# Antibody loop swaps against a chemosensory protein

The target was a chemosensory protein from Obtectomera.

Target sequence: MIDLNKCNLKVSILILCLYFVSINAQQRFYDRRYDYYDIDTLIQNPRLLKKYLDCFLEKGPCTPIGRVFRQILPDAVATACEKCSPSQRRLARKTFNAIRRNFPQGYVELMSKLDPKNKYYEAFGKAIANA

Starting antibody Fv, numbered sequentially along each chain: VH: EVQLVQSGAEVKKPGASVKVSCKASGYTFTKYGIHWVRQAPGQGLEWIGGIYPGFDITYYRRKFQGRVTMTADTSTSTVYMELSSLRSEDTAVYYCARNIRDYSSDEYGFGYWGQGTLVTVSS VL: DVQVTQSPSSLSASVGDRVTITCRSSQSIYYFYGKNKLSWYLHKPGKAPQLLIYDASNRASGVPDRFSGSGSGTDFTLTISSLQPEDFATYYCLQDYLSPWTFGQGTKVEIK

Computed backbone of the complex, before any changes:
């Protein structure tokens, strides 16, 4: 029942265009299905945290959530988390800080994979530092 | 040939600071971490921390945080460890050490060591 | 923190003896699809430590084959199959699984 030739070309089309712009603005974030993941439980469990680290390093299997985050990580690092939601910035900060704190060599290995020329990590770090 | 050459022995008073150097050669300096390990008289080995010059990343054992600073000069391939507010229990031989593999590997062991630097803290 | 405890603290042995030193961690340092993050060192007074074994069982370059490492999880062993005169030293294990990295307290191997 959407025949534009039967409707006055008017506010209705303008409203639909505004909805499309609004919807497209929301598409600027990475997949938000896991924005409310219980990160605090993860970072308090070093063995579980190591499983996610190994997933990100492509040295171990991924959970469904871990696979989604691994797919996002290269772009997030390279763009200083430009497409991160506020929750995703917080998840990144807490996860990376916990990996750095608990697994020094694993953290450096991860950064060498994600930022081999050391071009991005400072801007990425600033982008997530206060999240 | 990988070599780590440290600065000479130091005698310091309590409350002073000491800065020990570790000059690396024979490998790509920015691809490896340098760690610091000490041994006080009659004691075992103790890990102090490490620095990864390629990423400007440092790690300090909690008991040394606030008193230790590690820096690197990539132009001279030299790492420095500065320990401040020295106490008599900081009297030790200080070693720098490098892992057998670069930081992209998960194989670890300190395969290369400096000759050691004796730091004596006495009144 | 992960604690590693060596046993014995010291031992006396003769040239040619088989020597066994154990290292026990306070928690597992084996990880799925990973390695046991434990290394063994030899240390003589006035000299830098020498890496013998890394990742629990891998002999470092130039280390004689009389040295072997074994174990998994929490229990690790360094074995010297036939003790030589140059092997009288203090031996340390190191865990590099979880920060802070921690050495065992050492095992002194003395001539009998």
């Amino acid at each position: 029942m959407i025949d534009l030739n039967k409707c006055n070309l008017k506010v209705s089309i303008l409203i639909l265009c505004l909805y499309f712009v609004s919807i497209n603005a929301q598409q600027r974030f990475y997949d938000r299905r896991y924005d409310y993941y219980d990160i605090d439980t993860l970072i308090q469990n070093p063995r579980l945290l190591k499983k996610y680290l190994d997933c990100f390093l492509e040295k171990g299997p991924c959970t469904p959530i871990g696979r989604v985050f691994r797919q996002i990580l290269p772009d997030a690092v390279a763009t200083a988390c430009e497409k991160c939601s506020p929750s995703q910035r917080r998840l990144a900060r807490k996860t990376f800080n916990a990996i750095r704190r608990n697994f020094p060599q694993g953290y450096v290995e991860l950064m060498s994979k994600l930022d081999p020329k050391n071009k991005y990590y400072e801007a990425f770090g600033k982008a997530i530092a206060n999240a | 040939e990988v070599q780590l050459v440290q600065s000479g022995a130091e005698v310091k008073k309590p409350g002073a600071s000491v800065k020990v150097s570790c000059k690396a050669s024979g490998y790509t300096f920015t691809k490896y971490g340098i760690h610091w390990v000490r041994q006080a008289p009659g004691q075992g080995l103790e890990w102090i921390g490490g620095i990864y010059p390629g990423f400007d990343i440092t790690y300090y054992r909690r008991k040394f945080q606030g008193r230790v600073t590690m820096t690197a000069d990539t132009s001279t391939s030299t790492v420095y460890m500065e320990l401040s507010s020295l106490r008599s229990e900081d009297t030790a031989v200080y070693y720098c050490a490098r892992n057998i593999r670069d930081y992209s590997s998960d194989e670890y062991g300190f395969g290369y060591w400096g000759q050691g630097t004796l730091v004596t803290v006495s009144s | 923190d992960v604690q590693v405890t060596q046993s014995p603290s010291s031992l006396s042995a003769s040239v040619g003896d088989r020597v066994t030193i154990t290292c026990r961690s306070s928690q597992s340092i084996y990880y799925f699809y990973g390695k046991n993050k434990l290394s063994w060192y030899l240390h003589k007074p006035g000299k830098a430590p020498q890496l013998l074994i890394y990742d629990a069982s891998n002999r470092a370059s130039g280390v004689p084959d009389r040295f072997s490492g074994s174990g998994s999880g929490t229990d690790f062993t360094l074995t010297i199959s036939s003790l030589q005169p140059e092997d009288f030293a203090t031996y340390y294990c190191l865990q590099d699984y979880l920060s802070p990295w921690t050495f065992g307290q050492g095992t002194k191997v003395e001539i009998k």

All structures, and all gains, losses and ties in binding, were computed rather than measured.

## Aromatic residues of both chains

The first design carried heavy Y52->W + F55->D + Y103->F. All three original rings lay against target V108. Heavy Y52 and the Y103 backbone also hydrogen-bonded to target Q105, while heavy F55 reached target M111 and S112. Computed binding went down sharply from the starting design, which remained the reference. No reliable complex emerged. Placing a charge against a hydrophobic patch may have hurt, but the swaps were not separated.

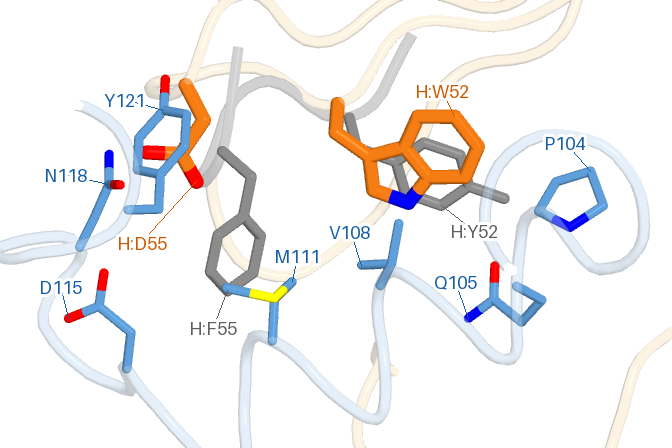
Heavy F55->D and Y52->W overlaid on the earlier pose near target Q105, V108 and M111, with old side chains gray, new ones orange and target residues blue. Throughout, dashed lines are the polar contacts of just the one model drawn; some don't hold up in repeat predictions, and the text doesn't count them.

Next came light Y33->F + Y97->H + S99->G. Light Y33 grazed target K59 and G60, light Y97 rested on target F103, and light S99 touched target P104 and bonded backbone to backbone with target N102. This design was far inferior by the score. Its placement was too uncertain to read contacts, though glycine may have loosened the light CDR3 backbone.

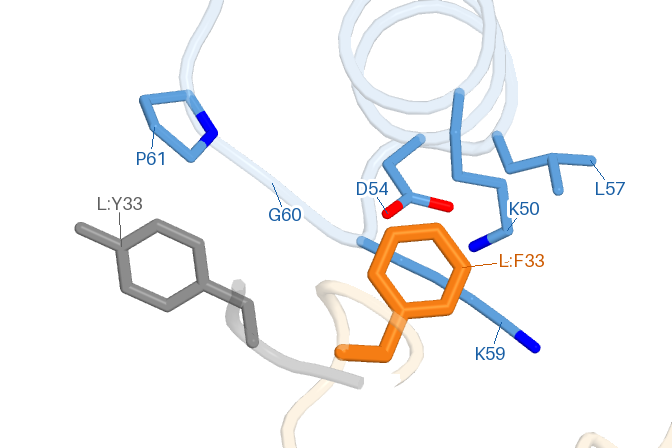
Light Y33->F overlaid on the earlier pose, near target K59, G60 and P61.

Another design combined light S28->E + Y33->Q + W101->I. The light S28 backbone had bonded to target R47, while light Y33 only brushed target K59 and G60, and light W101 target P104 and Q105. Computed binding went up, and this design became the reference. Light E28 formed a salt bridge with target R47, light Q33 had no stable contact, and light I101 grazed target Q105. Heavy N99 gained a hydrogen bond to target Q105 and heavy Y108 one to the target G106 backbone, although heavy D106 came near the like-charged target E109. The charge pair or the reduced bulk could each have helped.

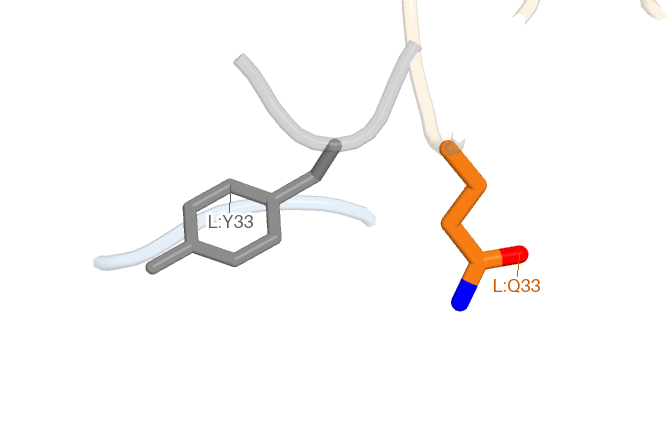
Light Y33->Q, with the old binder overlaid on the new pose and no target residue near enough to draw.

## Heavy CDR3 and light CDR1 around target E109

Heavy S104->T altered a serine that skimmed target E109 and S112. The predicted effect was negative. Threonine made similarly faint contacts and also grazed target K59, but light Y31 lost its hydrogen bonds to target K50 and E109. The added methyl may have nudged the neighboring loops.

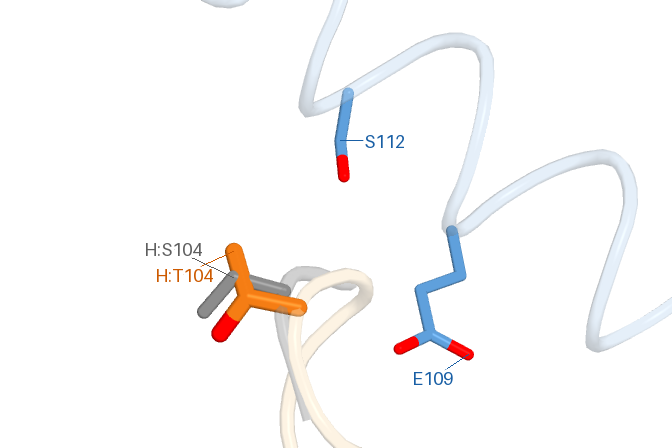
Heavy S104->T beside target E109 and S112.

Light Y31->E replaced a tyrosine that lay against target K50, bonded to it through the backbone, and hydrogen-bonded to target E109. The swap was predicted to be tolerated, with about the same result as the reference, and was not kept. Glutamate stayed against target K50 and formed a salt bridge with it, but sat near the acidic target D54. The new attraction may have offset that repulsion and the lost hydrogen bonds.

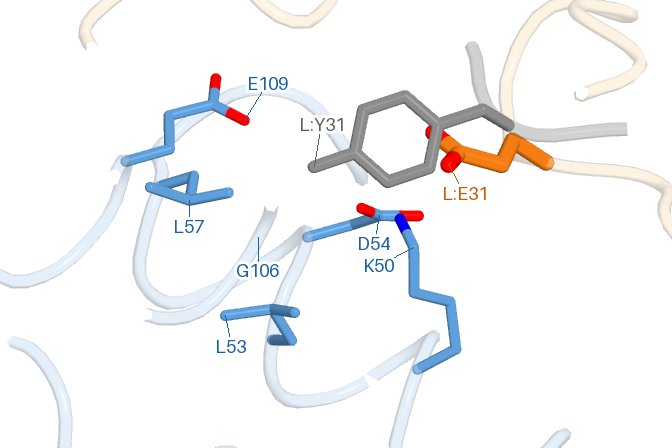
Light Y31->E among target K50, D54 and E109.

Light Y31->I changed the same partner of target K50 and E109. Computed binding fell steeply. Isoleucine still touched target K50, and light F32 gained contact with target P61, but both hydrogen bonds at the swapped position vanished. Unlike glutamate, isoleucine offered no polar replacement, which probably explained the difference.

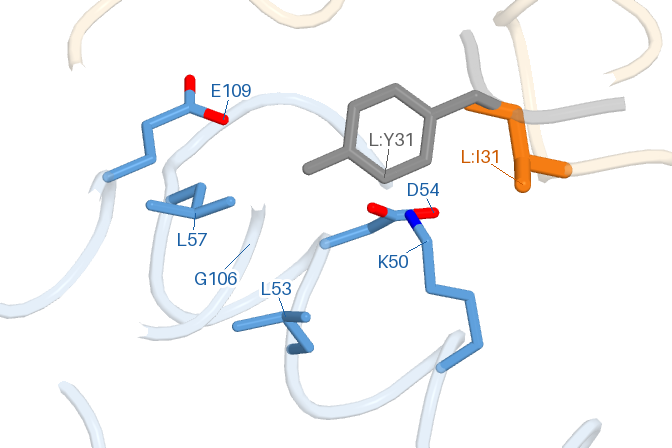
Light Y31->I among target K50, L53 and E109.

## Light CDR3 and heavy CDR2 along target R100 to V108

Heavy Y52->R + light E28->S + light D96->E changed, respectively, a ring on target V108, the salt bridge to target R47 and a faint contact with target Q105. The combination was predicted to be severely damaging. With no dependable pose, the loss could not be traced to any one swap.

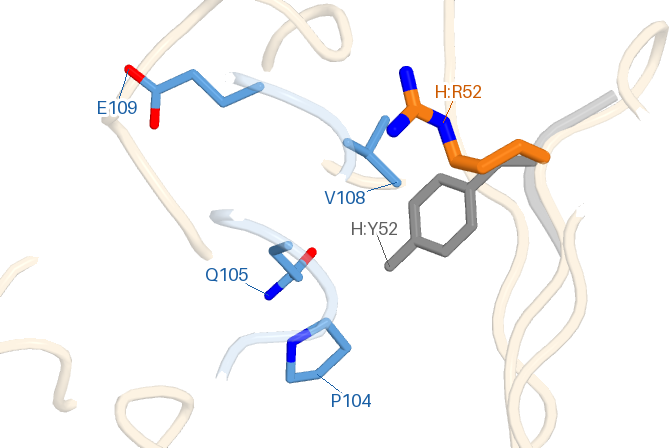
Heavy Y52->R overlaid on the earlier pose, near target Q105, V108 and E109.

Light D96->E was then made alone, lengthening the acid that just reached target Q105. By the score it was far inferior. Glutamate held no lasting target contact, and hydrogen bonds disappeared between heavy Y59 and target P104, heavy Y108 and target E109, and light Y31 and target K50. In this reference, the extra length apparently disturbed how both chains sat.

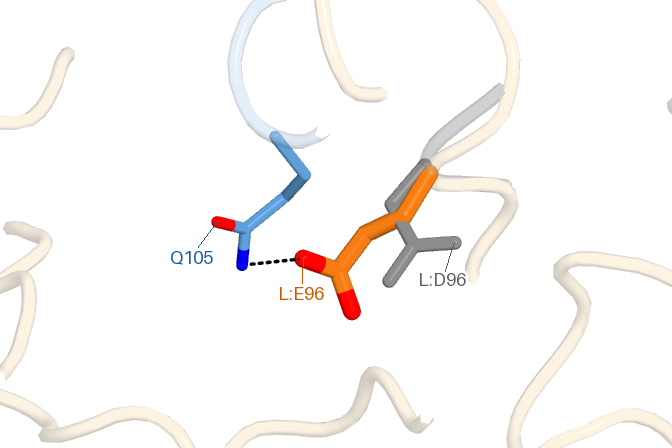
Light D96->E beside target Q105.

Light L98->S shortened a leucine lying against target N102 and F103. Computed binding went down. Serine kept only the F103 contact, light S99 stopped packing against target N102, and light Y31 lost its backbone bond to target K50. Leucine's bulk likely helped seat the loop.

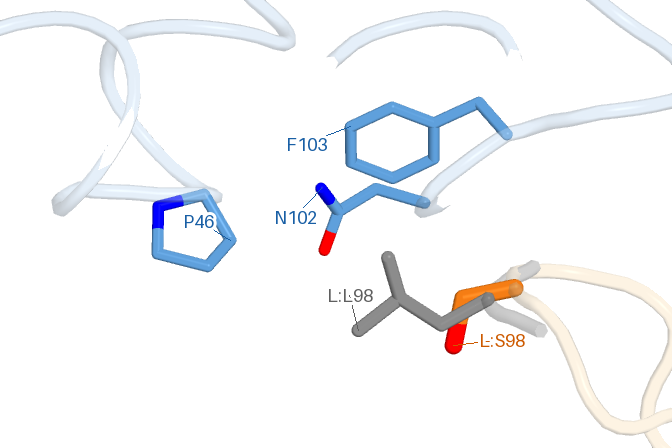
Light L98->S near target P46, N102 and F103.

Heavy Y59->F removed the hydroxyl from a tyrosine that touched target R100 and P104 and hydrogen-bonded to their backbones. The predicted effect was strongly positive, and the swap was carried into a new reference. Phenylalanine gave up those bonds but kept the packing and extended it to target Y107 and V108. Heavy H35 gained packing and heavy Y52 a hydrogen bond with target Q105, while the heavy T58 backbone bonded to target R100. Without its polar tether, the ring probably settled further into the hydrophobic patch.

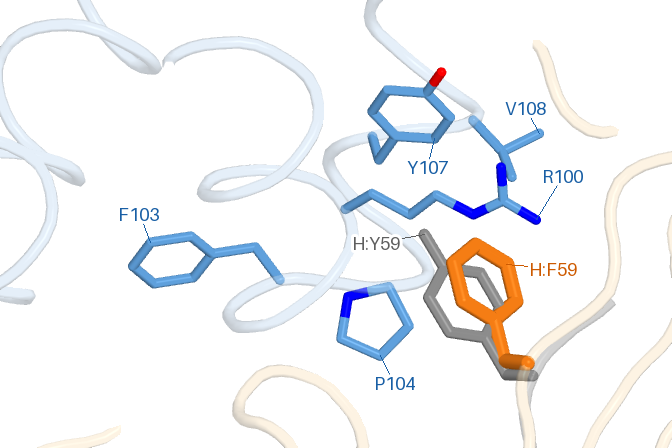
Heavy Y59->F among target R100, P104, Y107 and V108.

## Heavy CDR3 beside target K59 and Q105

Heavy D106->I removed an acid that formed a salt bridge with target K59 but also sat near target E109. Computed binding dropped markedly. Isoleucine hardly reached either residue, and heavy H35 lost its hydrogen bond and packing with target Q105. The salt bridge seemed to be worth more than relief from the repulsion.

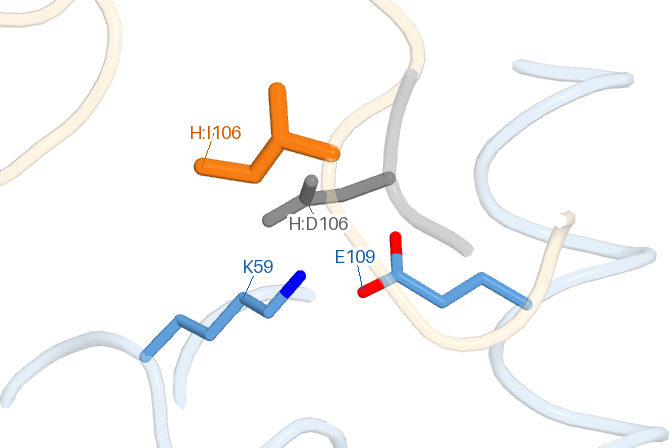
Heavy D106->I near target K59 and E109.

Heavy Y108->T replaced a ring that rested on target Q105 and hydrogen-bonded to target E109 and the G106 backbone. This was predicted to be highly damaging. Threonine made no persistent contact, and heavy H35 no longer packed against target Q105. Although threonine also carried a hydroxyl, it was presumably too short to reach the same partners.

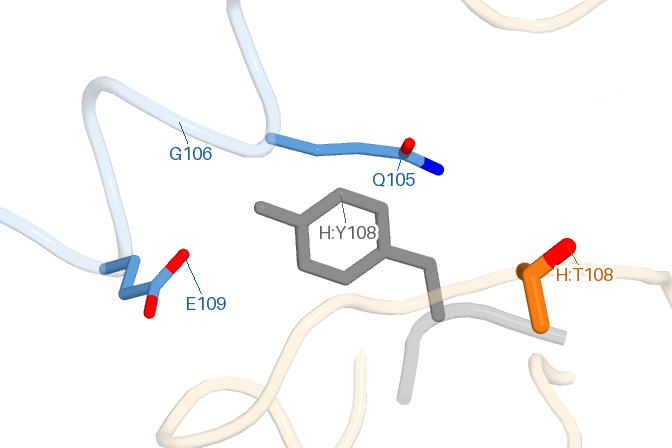
Heavy Y108->T near target Q105, G106 and E109.

## Heavy CDR2 and the light-chain loops

Heavy F59->Y + light Y31->N + light S99->G touched three loops. Heavy F59 lay on target R100, P104, Y107 and V108, light Y31 engaged target K50, K59 and E109, and light S99 bonded to the backbones of target R101 and N102. The predicted effect was strongly negative, and no trustworthy pose was found. Restoring the tyrosine undid an earlier gain and plausibly contributed, but its share was unknown.

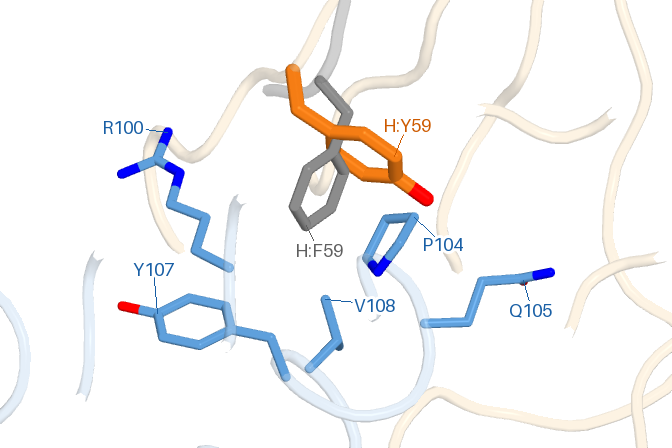
Heavy F59->Y overlaid on the earlier pose, near target R100, P104 and Y107.

Heavy Y52->V + I57->F + Y103->F changed three residues resting on target V108. They also reached target Q105, Y107 and Y121, and S112, respectively. The design scored as far inferior to the reference. Its binding geometry was uncertain, so contacts could not explain the result.

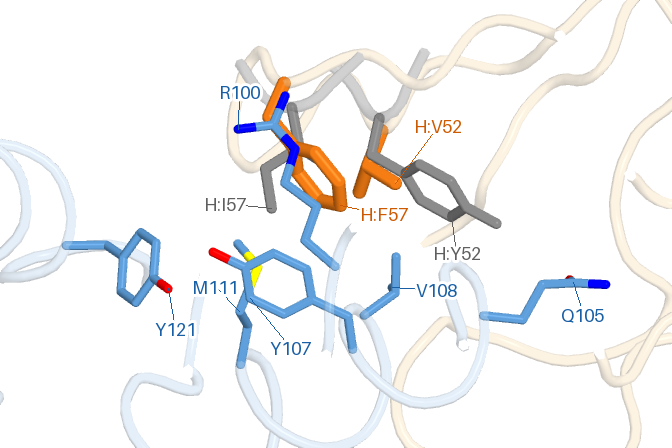
Heavy I57->F and Y52->V near target Q105, Y107, V108 and Y121.

Light F32->Q + D96->N + S99->W altered, in turn, packing against target K59, a backbone bond to target Q105, and the bonds to target R101 and N102. Computed binding went down by a wide margin. The pose shifted: light Q32 met target K51, light N96 lost steady contact, and light W99 kept only target P104. Heavy H35 and G54 lost their respective bonds to target Q105 and N118. Tryptophan may have been too large for the serine's site, though it was never tried alone.

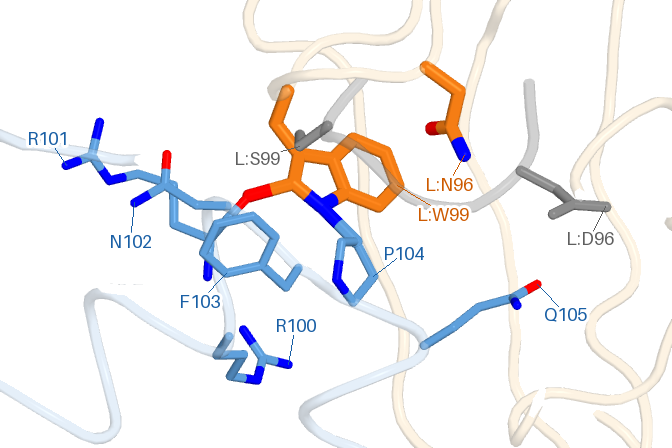
Light S99->W and D96->N along target R100 to Q105.

Light D96->E was tried again, now with heavy F59 present and the aspartate's backbone bonded to target Q105. Computed binding was essentially unchanged, and the reference stayed. Glutamate made its own hydrogen bond to target Q105 while heavy H35 lost one, possibly an even trade. The cost of this swap appeared to depend on its surroundings.

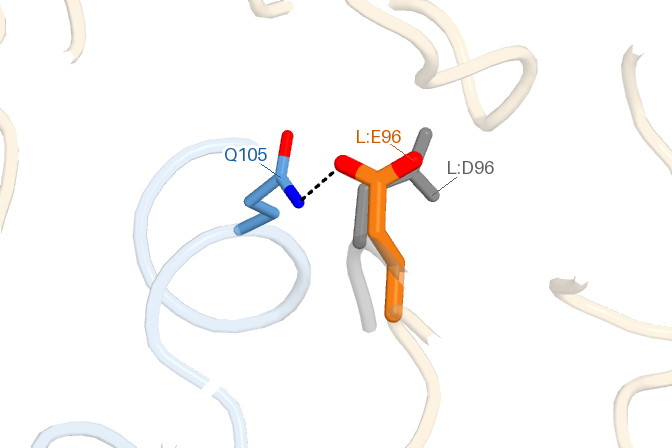
Light D96->E next to target Q105.

## The whole interface

The best design carried heavy Y59->F + light S28->E + light Y33->Q + light W101->I. It was far superior to the start by the score, and its interface was predicted with confidence.

Final sequences: VH: EVQLVQSGAEVKKPGASVKVSCKASGYTFTKYGIHWVRQAPGQGLEWIGGIYPGFDITFYRRKFQGRVTMTADTSTSTVYMELSSLRSEDTAVYYCARNIRDYSSDEYGFGYWGQGTLVTVSS VL: DVQVTQSPSSLSASVGDRVTITCRSSQEIYYFQGKNKLSWYLHKPGKAPQLLIYDASNRASGVPDRFSGSGSGTDFTLTISSLQPEDFATYYCLQDYLSPITFGQGTKVEIK

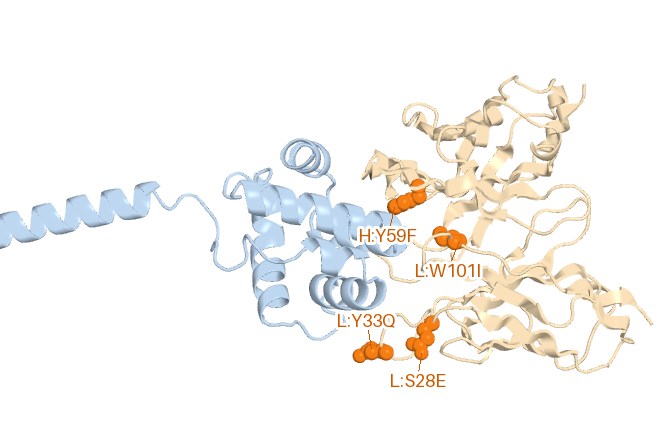
The final complex, with the target pale blue, the binder pale orange and side chains that differ from the start as orange spheres.

The predictions favored hydrophobic cover over target P104, Y107, V108 and M111, supplied by heavy Y52, F55, I57, F59 and Y103. Phenylalanine rather than tyrosine at heavy 59 was the clearest single gain. They also favored hydrogen bonds around target Q105, from heavy H35, Y52 and N99 and the light D96 backbone. Nearby, heavy 108 did better with tyrosine's reach, and heavy 106 with an acid facing target K59.

On the light chain, the predictions favored tyrosine or glutamate at 31 for polar contacts, and leucine's bulk at 98. Light S99 followed the target backbone, though it was only changed alongside other residues. Light E28, Q33 and I101 helped as a group, and the salt bridge to target R47 was not among the final contacts.

The predictions argued against trading polar partners for isoleucine at light 31 or heavy 106, shortening heavy Y108 or light L98, branching heavy S104, and replacing several residues over target V108 at once. Lengthening light D96 was at best neutral.